# Nanobody substitutions against a BcepMu gp16 family protein

The target is a bacterial phage-associated protein of the BcepMu gp16 family.

Target sequence: MKSFKEPVTHEEFSRIRAGFIAQGASFSGWCKLHQVTPSNAKAALVGSWNGPKAKELRTKIIAASGIDQLD

Starting nanobody, numbered sequentially along the chain: QVQLQESGGGLVQPGGSLRLSCAASGFTVSNYNLSWVRQAPGEGREWVSDITWRRGTTYYADSVKGRFTIARDNVKNTLYLLMDSLKSDDTAVYYCARPGPPNRYSDSDIYWGQGTQVTVSS

All structures and binding outcomes here are computed predictions, untested by experiment.

## Design 1

The binder takes two substitutions, Asn33 to Pro in CDR1 and Pro99 to Leu in CDR3. Asn33 hydrogen-bonds to target Gln23 and the Ala64 backbone, while Pro99 only grazes the target. How does the pair affect the thermodynamic favourability of binding?

Prediction: It goes down, and the starting design remains the baseline. Leu99 packs against target Ala25, Gly29, Trp30 and Leu33, but Pro33 makes neither hydrogen bond, and CDR2 loses some packing. Those losses may outweigh the new contacts, though neither substitution is tested alone here.

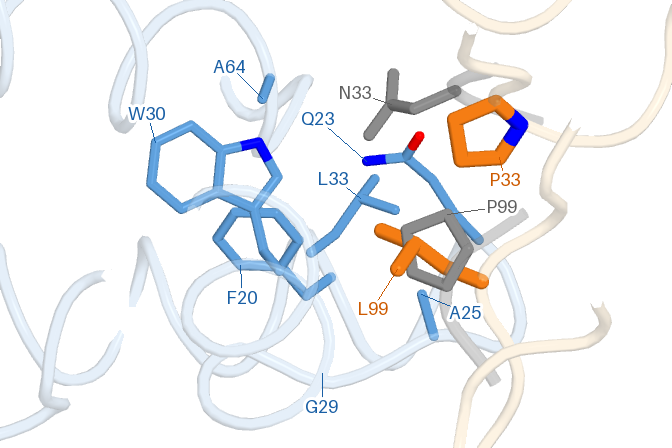
Asn33 to Pro and Pro99 to Leu near target Gln23, Trp30, Leu33 and Ala64, with old side chains gray, new ones orange and target residues blue. In every panel, a dashed line is a polar contact in that particular model; some don't hold up in repeat predictions, and the text doesn't count them.

## Design 2

Binder Arg55, in CDR2, forms a salt bridge with target Asp68 and rests against Gln69. Does Arg55 to Lys reduce affinity for the target?

Prediction: No, computed affinity seems steady, and the baseline stays. Lysine keeps the Gln69 contact without the salt bridge, suggesting that this ion pair contributes little.

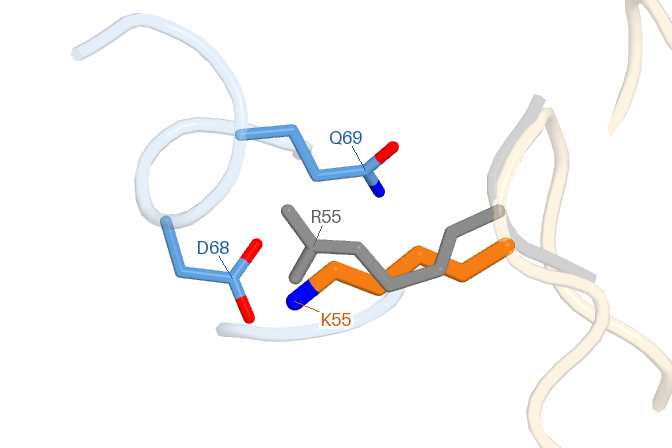
Arg55 to Lys beside target Asp68 and Gln69.

## Design 3

Binder Asp50, in CDR2, touches and hydrogen-bonds to target His34. Rank Asp50 to Pro against the baseline: which is expected to bind more strongly?

Prediction: The baseline, by a wide margin. The variant has no reliable modelled placement. Proline cannot replace the carboxylate's hydrogen bond and may also distort the binder's backbone.

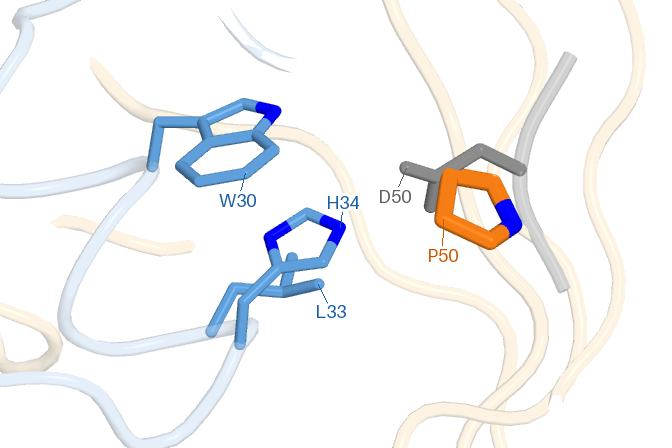
Asp50 to Pro, overlaid on the baseline pose, near target Trp30, Leu33 and His34.

## Design 4

Ser35 to Thr in CDR1 accompanies Ile110 to Arg in CDR3. Both original binder residues contact target Leu33, and Ile110 also meets target Lys32. What happens to the favourability of binding?

Prediction: It falls sharply, and neither substitution is kept. The complex cannot be modelled with confidence. Arginine may be repelled by Lys32, or threonine may crowd Leu33, but their effects cannot be separated.

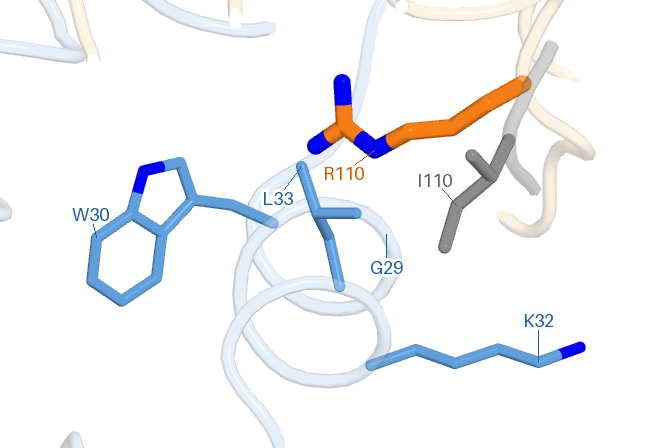
Ile110 to Arg near target Lys32 and Leu33.

## Design 5

Binder Arg98, in CDR3, only brushes target Gly24. Does Arg98 to Tyr reduce affinity?

Prediction: Yes, modelled affinity seems to decrease, so arginine stays. Tyrosine finds no consistent partner, although binder Asn33 gains a backbone hydrogen bond to target Gln23 and binder Pro99 gains packing with target Gly29. These contacts do not explain the decline.

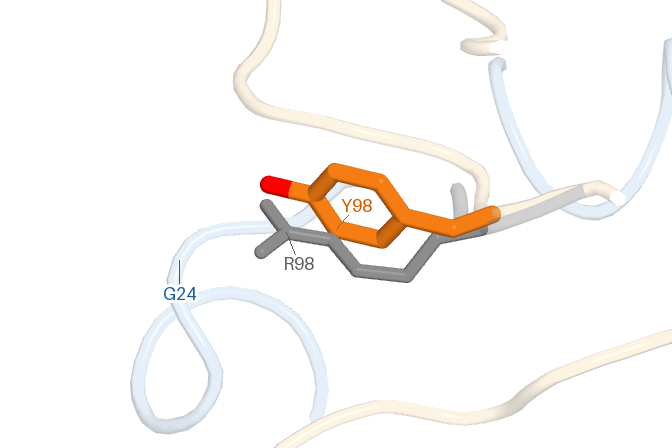
Arg98 to Tyr near target Gly24.

## Design 6

Binder Ser35 lies against target Leu33. Which should bind more strongly, Ser35 to Ile or the baseline?

Prediction: The baseline is far stronger, and no dependable pose emerges for the variant. A hydrophobic partner for leucine sounds reasonable, but this site may lack room for a branched side chain.

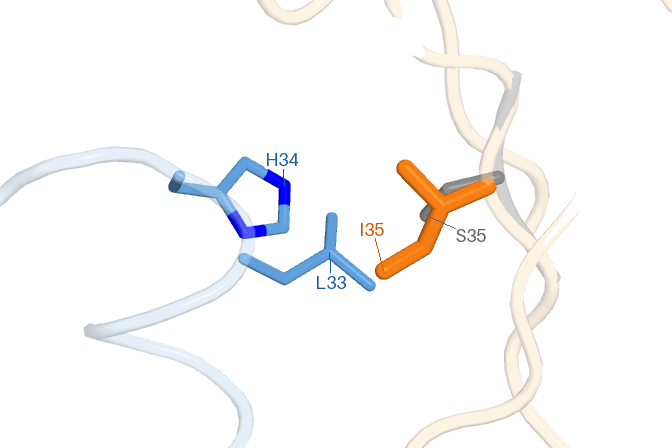
Ser35 to Ile, overlaid on the baseline pose, beside target Leu33 and His34.

## Design 7

Tyr32 to Phe in CDR1 is paired with Arg55 to Lys. Binder Tyr32 touches target Gln23, while binder Arg55 meets target Asp68 and Gln69. How does the favourability of binding respond?

Prediction: It is essentially unaffected, and neither substitution is adopted. Phe32 still touches Gln23, so the hydroxyl looks dispensable. Lys55 keeps only the Gln69 contact, and the salt bridge from binder Asp62 to target Lys53 also disappears, at no apparent net cost.

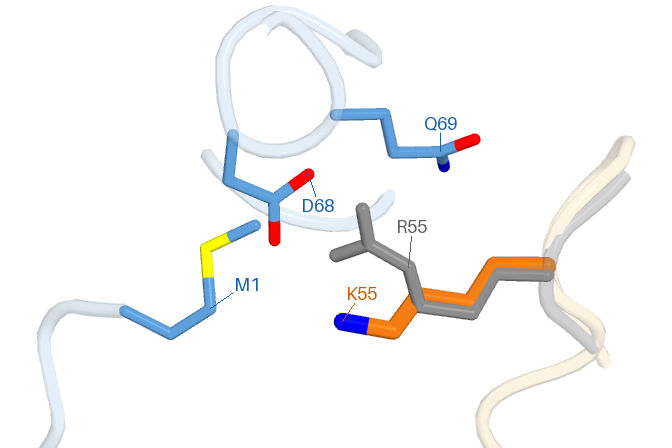
Arg55 to Lys with target Met1, Asp68 and Gln69.

## Design 8

Binder Thr52, in CDR2, rests on target Ala63, and binder Gly100, in CDR3, skims target Gly24, Ala25 and Ser26. Do Thr52 to Ala and Gly100 to Arg together reduce affinity?

Prediction: Yes, computed affinity drops steeply, and the baseline stands. No convincing bound arrangement is found. Alanine could give up packing and arginine could crowd the target loop, so either might be responsible.

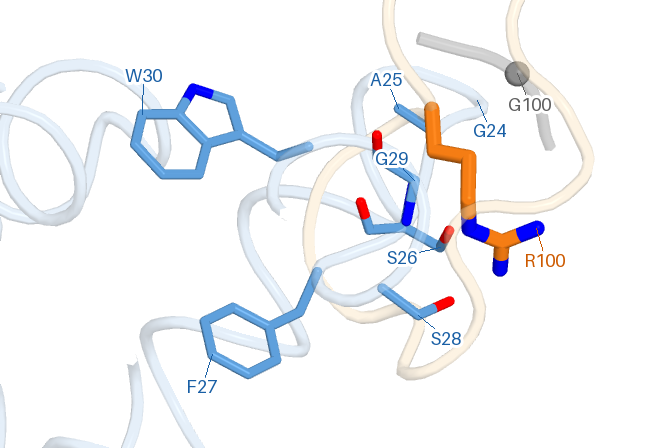
Gly100 to Arg, overlaid on the baseline pose, beside target residues Gly24 through Trp30.

## Design 9

Ser35 to Val puts a compact hydrophobic group where the binder's serine meets target Leu33. How does it rank against the baseline?

Prediction: The baseline binds much more strongly, and the variant cannot be placed reliably. Valine, isoleucine and threonine all branch at the beta carbon, so crowding near the backbone would fit every substitution tried here.

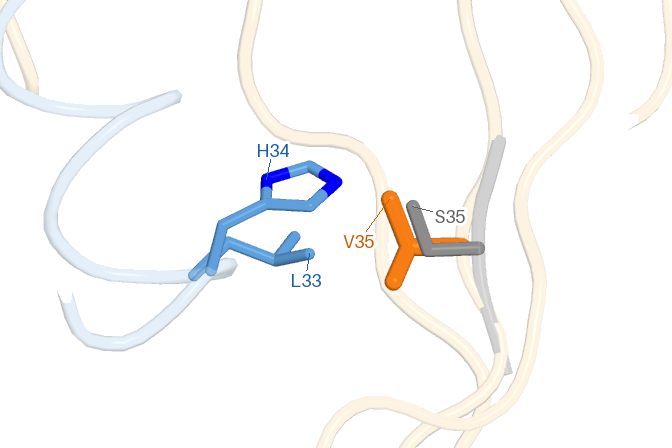
Ser35 to Val, overlaid on the baseline pose, beside target Leu33 and His34.

## Design 10

Asp50 to Thr replaces the binder carboxylate that hydrogen-bonds to target His34. How is the thermodynamic favourability of binding affected?

Prediction: It goes down greatly, so aspartate stays. As with proline, there is no trustworthy pose. Polarity alone seems insufficient, and His34 may need aspartate's reach or charge.

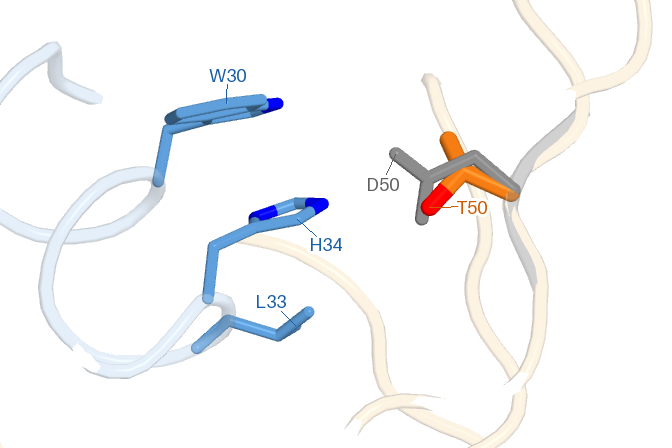
Asp50 to Thr, overlaid on the baseline pose, near target Trp30, Leu33 and His34.

## Design 11

Binder Tyr59, in CDR2, lies against Lys60 and Ala63 on a target helix. Does Tyr59 to Phe reduce affinity?

Prediction: No, modelled affinity seems to increase, and this design becomes the baseline. Phe59 keeps both contacts and adds target Thr59. Binder Trp47 and Thr52 also gain packing with target Lys60 and Ala64, respectively. Removing the hydroxyl probably lets the ring settle against the helix's nonpolar groups.

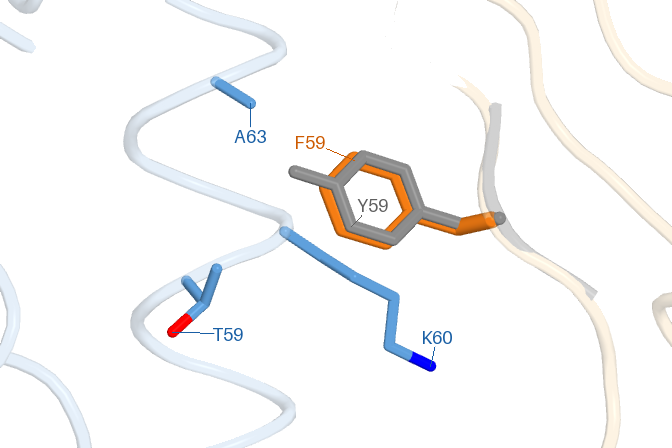
Tyr59 to Phe beside target Thr59, Lys60 and Ala63.

## Design 12

Binder Phe59 now spans target Thr59, Lys60 and Ala63. Rank Phe59 to Ser against the baseline: which should bind more strongly?

Prediction: The baseline, by a large margin. Serine only grazes Lys60, and binder Asp50, Thr52 and Pro99 each lose packing, though binder Trp112 reaches target Leu33. The helix seems to need a broad nonpolar surface that serine cannot supply.

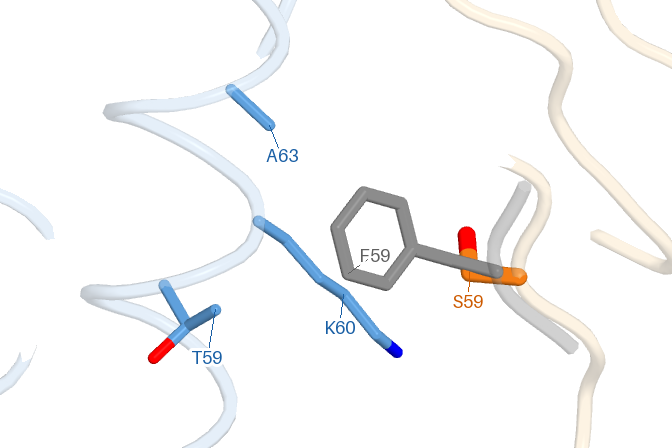
Phe59 to Ser beside target Thr59, Lys60 and Ala63.

## Design 13

Arg55 to Lys is combined with Pro99 to Leu. In this baseline, binder Arg55 touches target Gln69 and hydrogen-bonds to it through its own backbone, while binder Pro99 touches target Leu33. What happens to the favourability of binding?

Prediction: It goes up, and both substitutions join Phe59 in the baseline. Lys55 preserves the Gln69 contacts, and Leu99 covers target Ala25, Gly29, Trp30 and Leu33. Since lysine alone is neutral in design 2, leucine filling this hydrophobic patch is the likelier cause. That would also point to Pro33 as the liability in design 1.

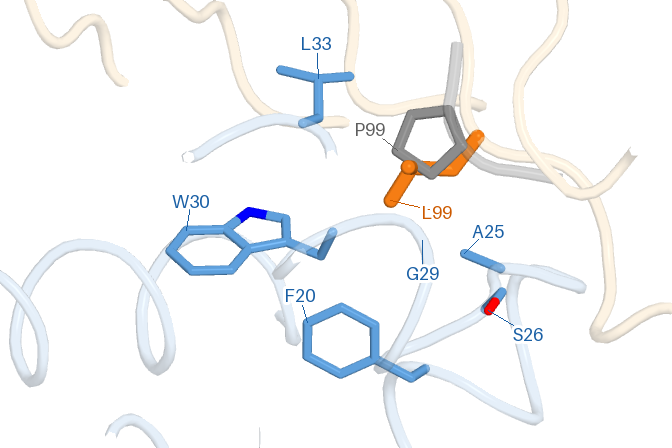
Pro99 to Leu among target Ala25, Gly29, Trp30 and Leu33.

## Design 14

Binder Trp53, in CDR2, contacts target Gln23, Ser65 and Gly66 and hydrogen-bonds to the Ala64 backbone. Its own backbone bonds to target Gln69. Does Trp53 to Leu reduce affinity?

Prediction: No, computed affinity seems to rise, and Leu53 enters the baseline. It retains only the Gln23 packing and the Gln69 bond. A smaller side chain may fit with less strain, but the contacts alone do not account for the gain.

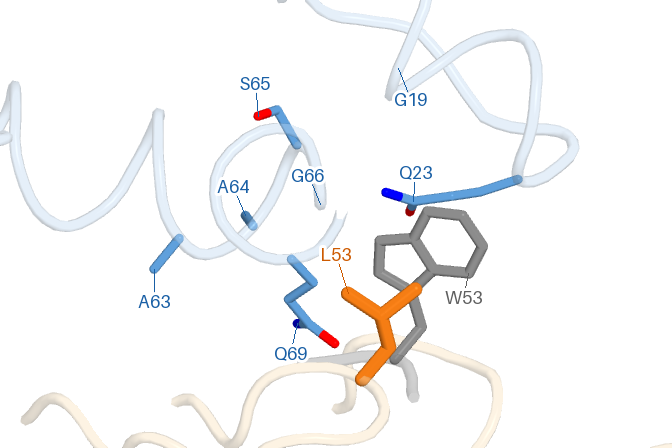
Trp53 to Leu near target Gln23, Ala64, Ser65, Gly66 and Gln69.

## Design 15

Binder Arg54, in CDR2, hydrogen-bonds to target Gln69. Which is expected to bind more strongly, Arg54 to Asn or the baseline?

Prediction: Neither; they look equivalent, and arginine stays. Asparagine scarcely reaches Gln69, and binder Leu53 loses its backbone bond to that residue. These bonds may be worth little because water can replace them.

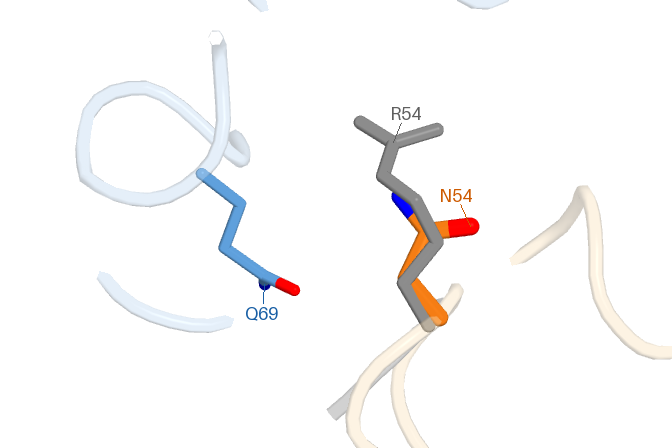
Arg54 to Asn beside target Gln69.

## Design 16

Binder Gly100 lightly touches the target loop at Gly24, Ala25 and Ser26. How does Gly100 to Asn affect the favourability of binding?

Prediction: It goes down, so glycine is retained. Asparagine merely brushes Gly24 and Ala25, a contact change that explains little. CDR3 may depend on glycine's small size or backbone freedom, which would also fit design 8.

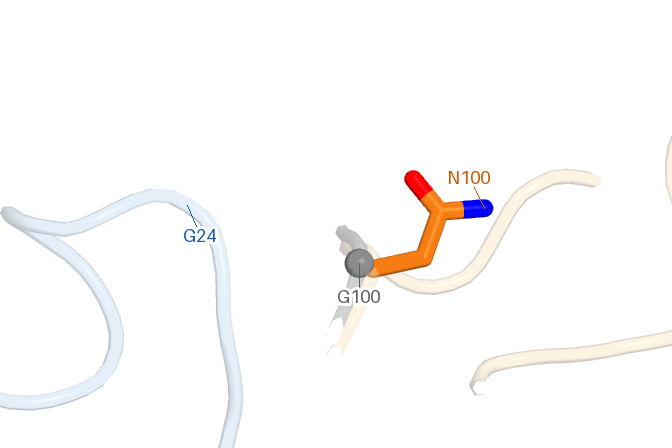
Gly100 to Asn near target Gly24.

## Design 17

Asn33 to Asp comes with Phe59 to Tyr. Binder Asn33 hydrogen-bonds to target Gln23 and the Ala64 backbone, and binder Phe59 covers target Thr59, Lys60 and Ala63. Does the pair reduce affinity?

Prediction: Yes, modelled affinity seems to decrease, and the baseline holds. Asp33 bonds to Gln23 through its backbone and still touches Ala64, but loses the hydrogen bond there, plausibly because a carboxylate cannot donate one. Tyr59 loses target Thr59. Design 11 already favours phenylalanine, so aspartate's share of the decline is uncertain.

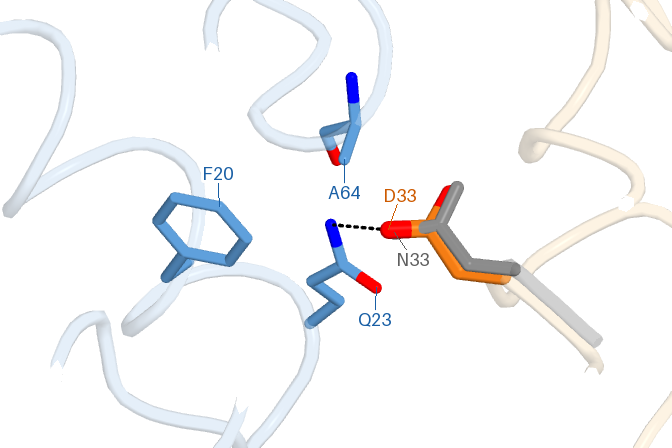
Asn33 to Asp near target Phe20, Gln23 and Ala64.

## Design 18

Binder Leu99 nestles against target Ala25, Gly29, Trp30 and Leu33. How does Leu99 to Glu rank against the baseline?

Prediction: The baseline binds more strongly. Glutamate keeps Ala25 and Trp30 and hydrogen-bonds to the Trp30 backbone, but loses Gly29 and Leu33. The new bond probably cannot repay the lost packing and the cost of placing a charge in a nonpolar patch.

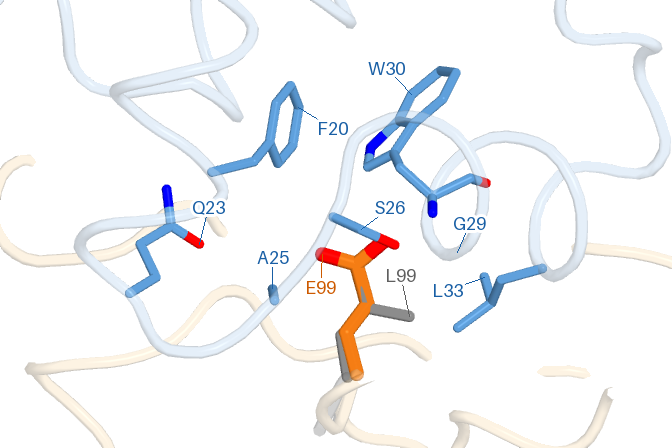
Leu99 to Glu among target Ala25, Gly29, Trp30 and Leu33.

## Design 19

Phe59 to Tyr is paired with Leu99 to Ser. The binder's phenylalanine covers target Thr59, Lys60 and Ala63, and its leucine covers target Ala25, Gly29, Trp30 and Leu33. How is the favourability of binding affected?

Prediction: It goes down, and neither substitution is kept. Tyr59 again loses Thr59. Ser99 hydrogen-bonds to the backbone of target Ser26 but packs only against Gly29. Reduced nonpolar contact at both sites may contribute.

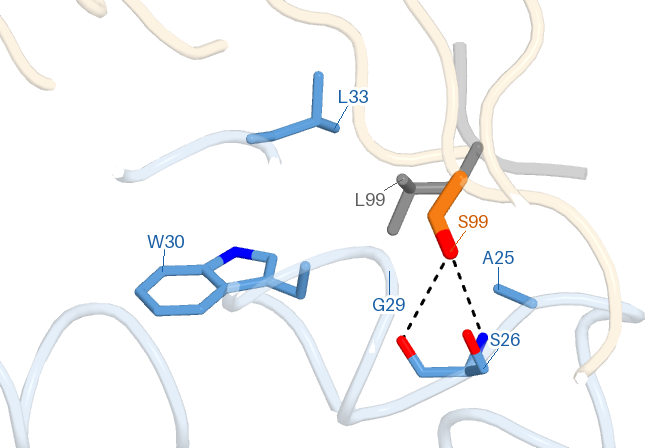
Leu99 to Ser near target Ala25, Ser26, Gly29, Trp30 and Leu33.

## What this target wants from a binder

The best is design 14, which carries Trp53 to Leu, Arg55 to Lys, Tyr59 to Phe and Pro99 to Leu. It is predicted to bind far better than the starting nanobody, with a confidently modelled interface.

Final sequence: QVQLQESGGGLVQPGGSLRLSCAASGFTVSNYNLSWVRQAPGEGREWVSDITLRKGTTFYADSVKGRFTIARDNVKNTLYLLMDSLKSDDTAVYYCARLGPPNRYSDSDIYWGQGTQVTVSS

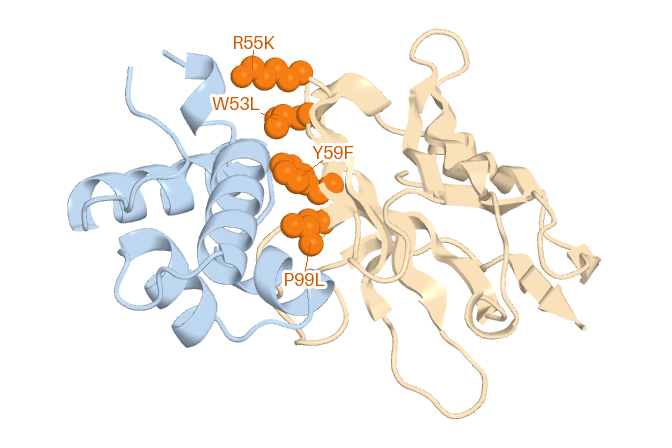
The final complex, with the target pale blue, the binder pale orange and the substituted side chains as orange spheres.

The predictions favour nonpolar side chains at two binder positions: phenylalanine at 59, against target Thr59, Lys60 and Ala63, and leucine at 99, against target Ala25, Gly29, Trp30 and Leu33. At binder position 53 they prefer leucine to tryptophan, despite its fewer contacts.

They also favour keeping specific polar partners. Binder Asp50, alongside Trp47, hydrogen-bonds to target His34. Binder Asn33 links target Gln23 and Ala64, though it is never changed alone. Binder Ile110 covers target Lys32 and Leu33, and binder Asp109 pairs with that lysine. Binder positions 54 and 55, near target Asp68 and Gln69, tolerate the substitutions tried.

In the binder, the predictions argue against branched side chains at 35, enlarging Gly100, replacing Asp50, tyrosine at 98, serine at 59, and charged or small polar residues at 99.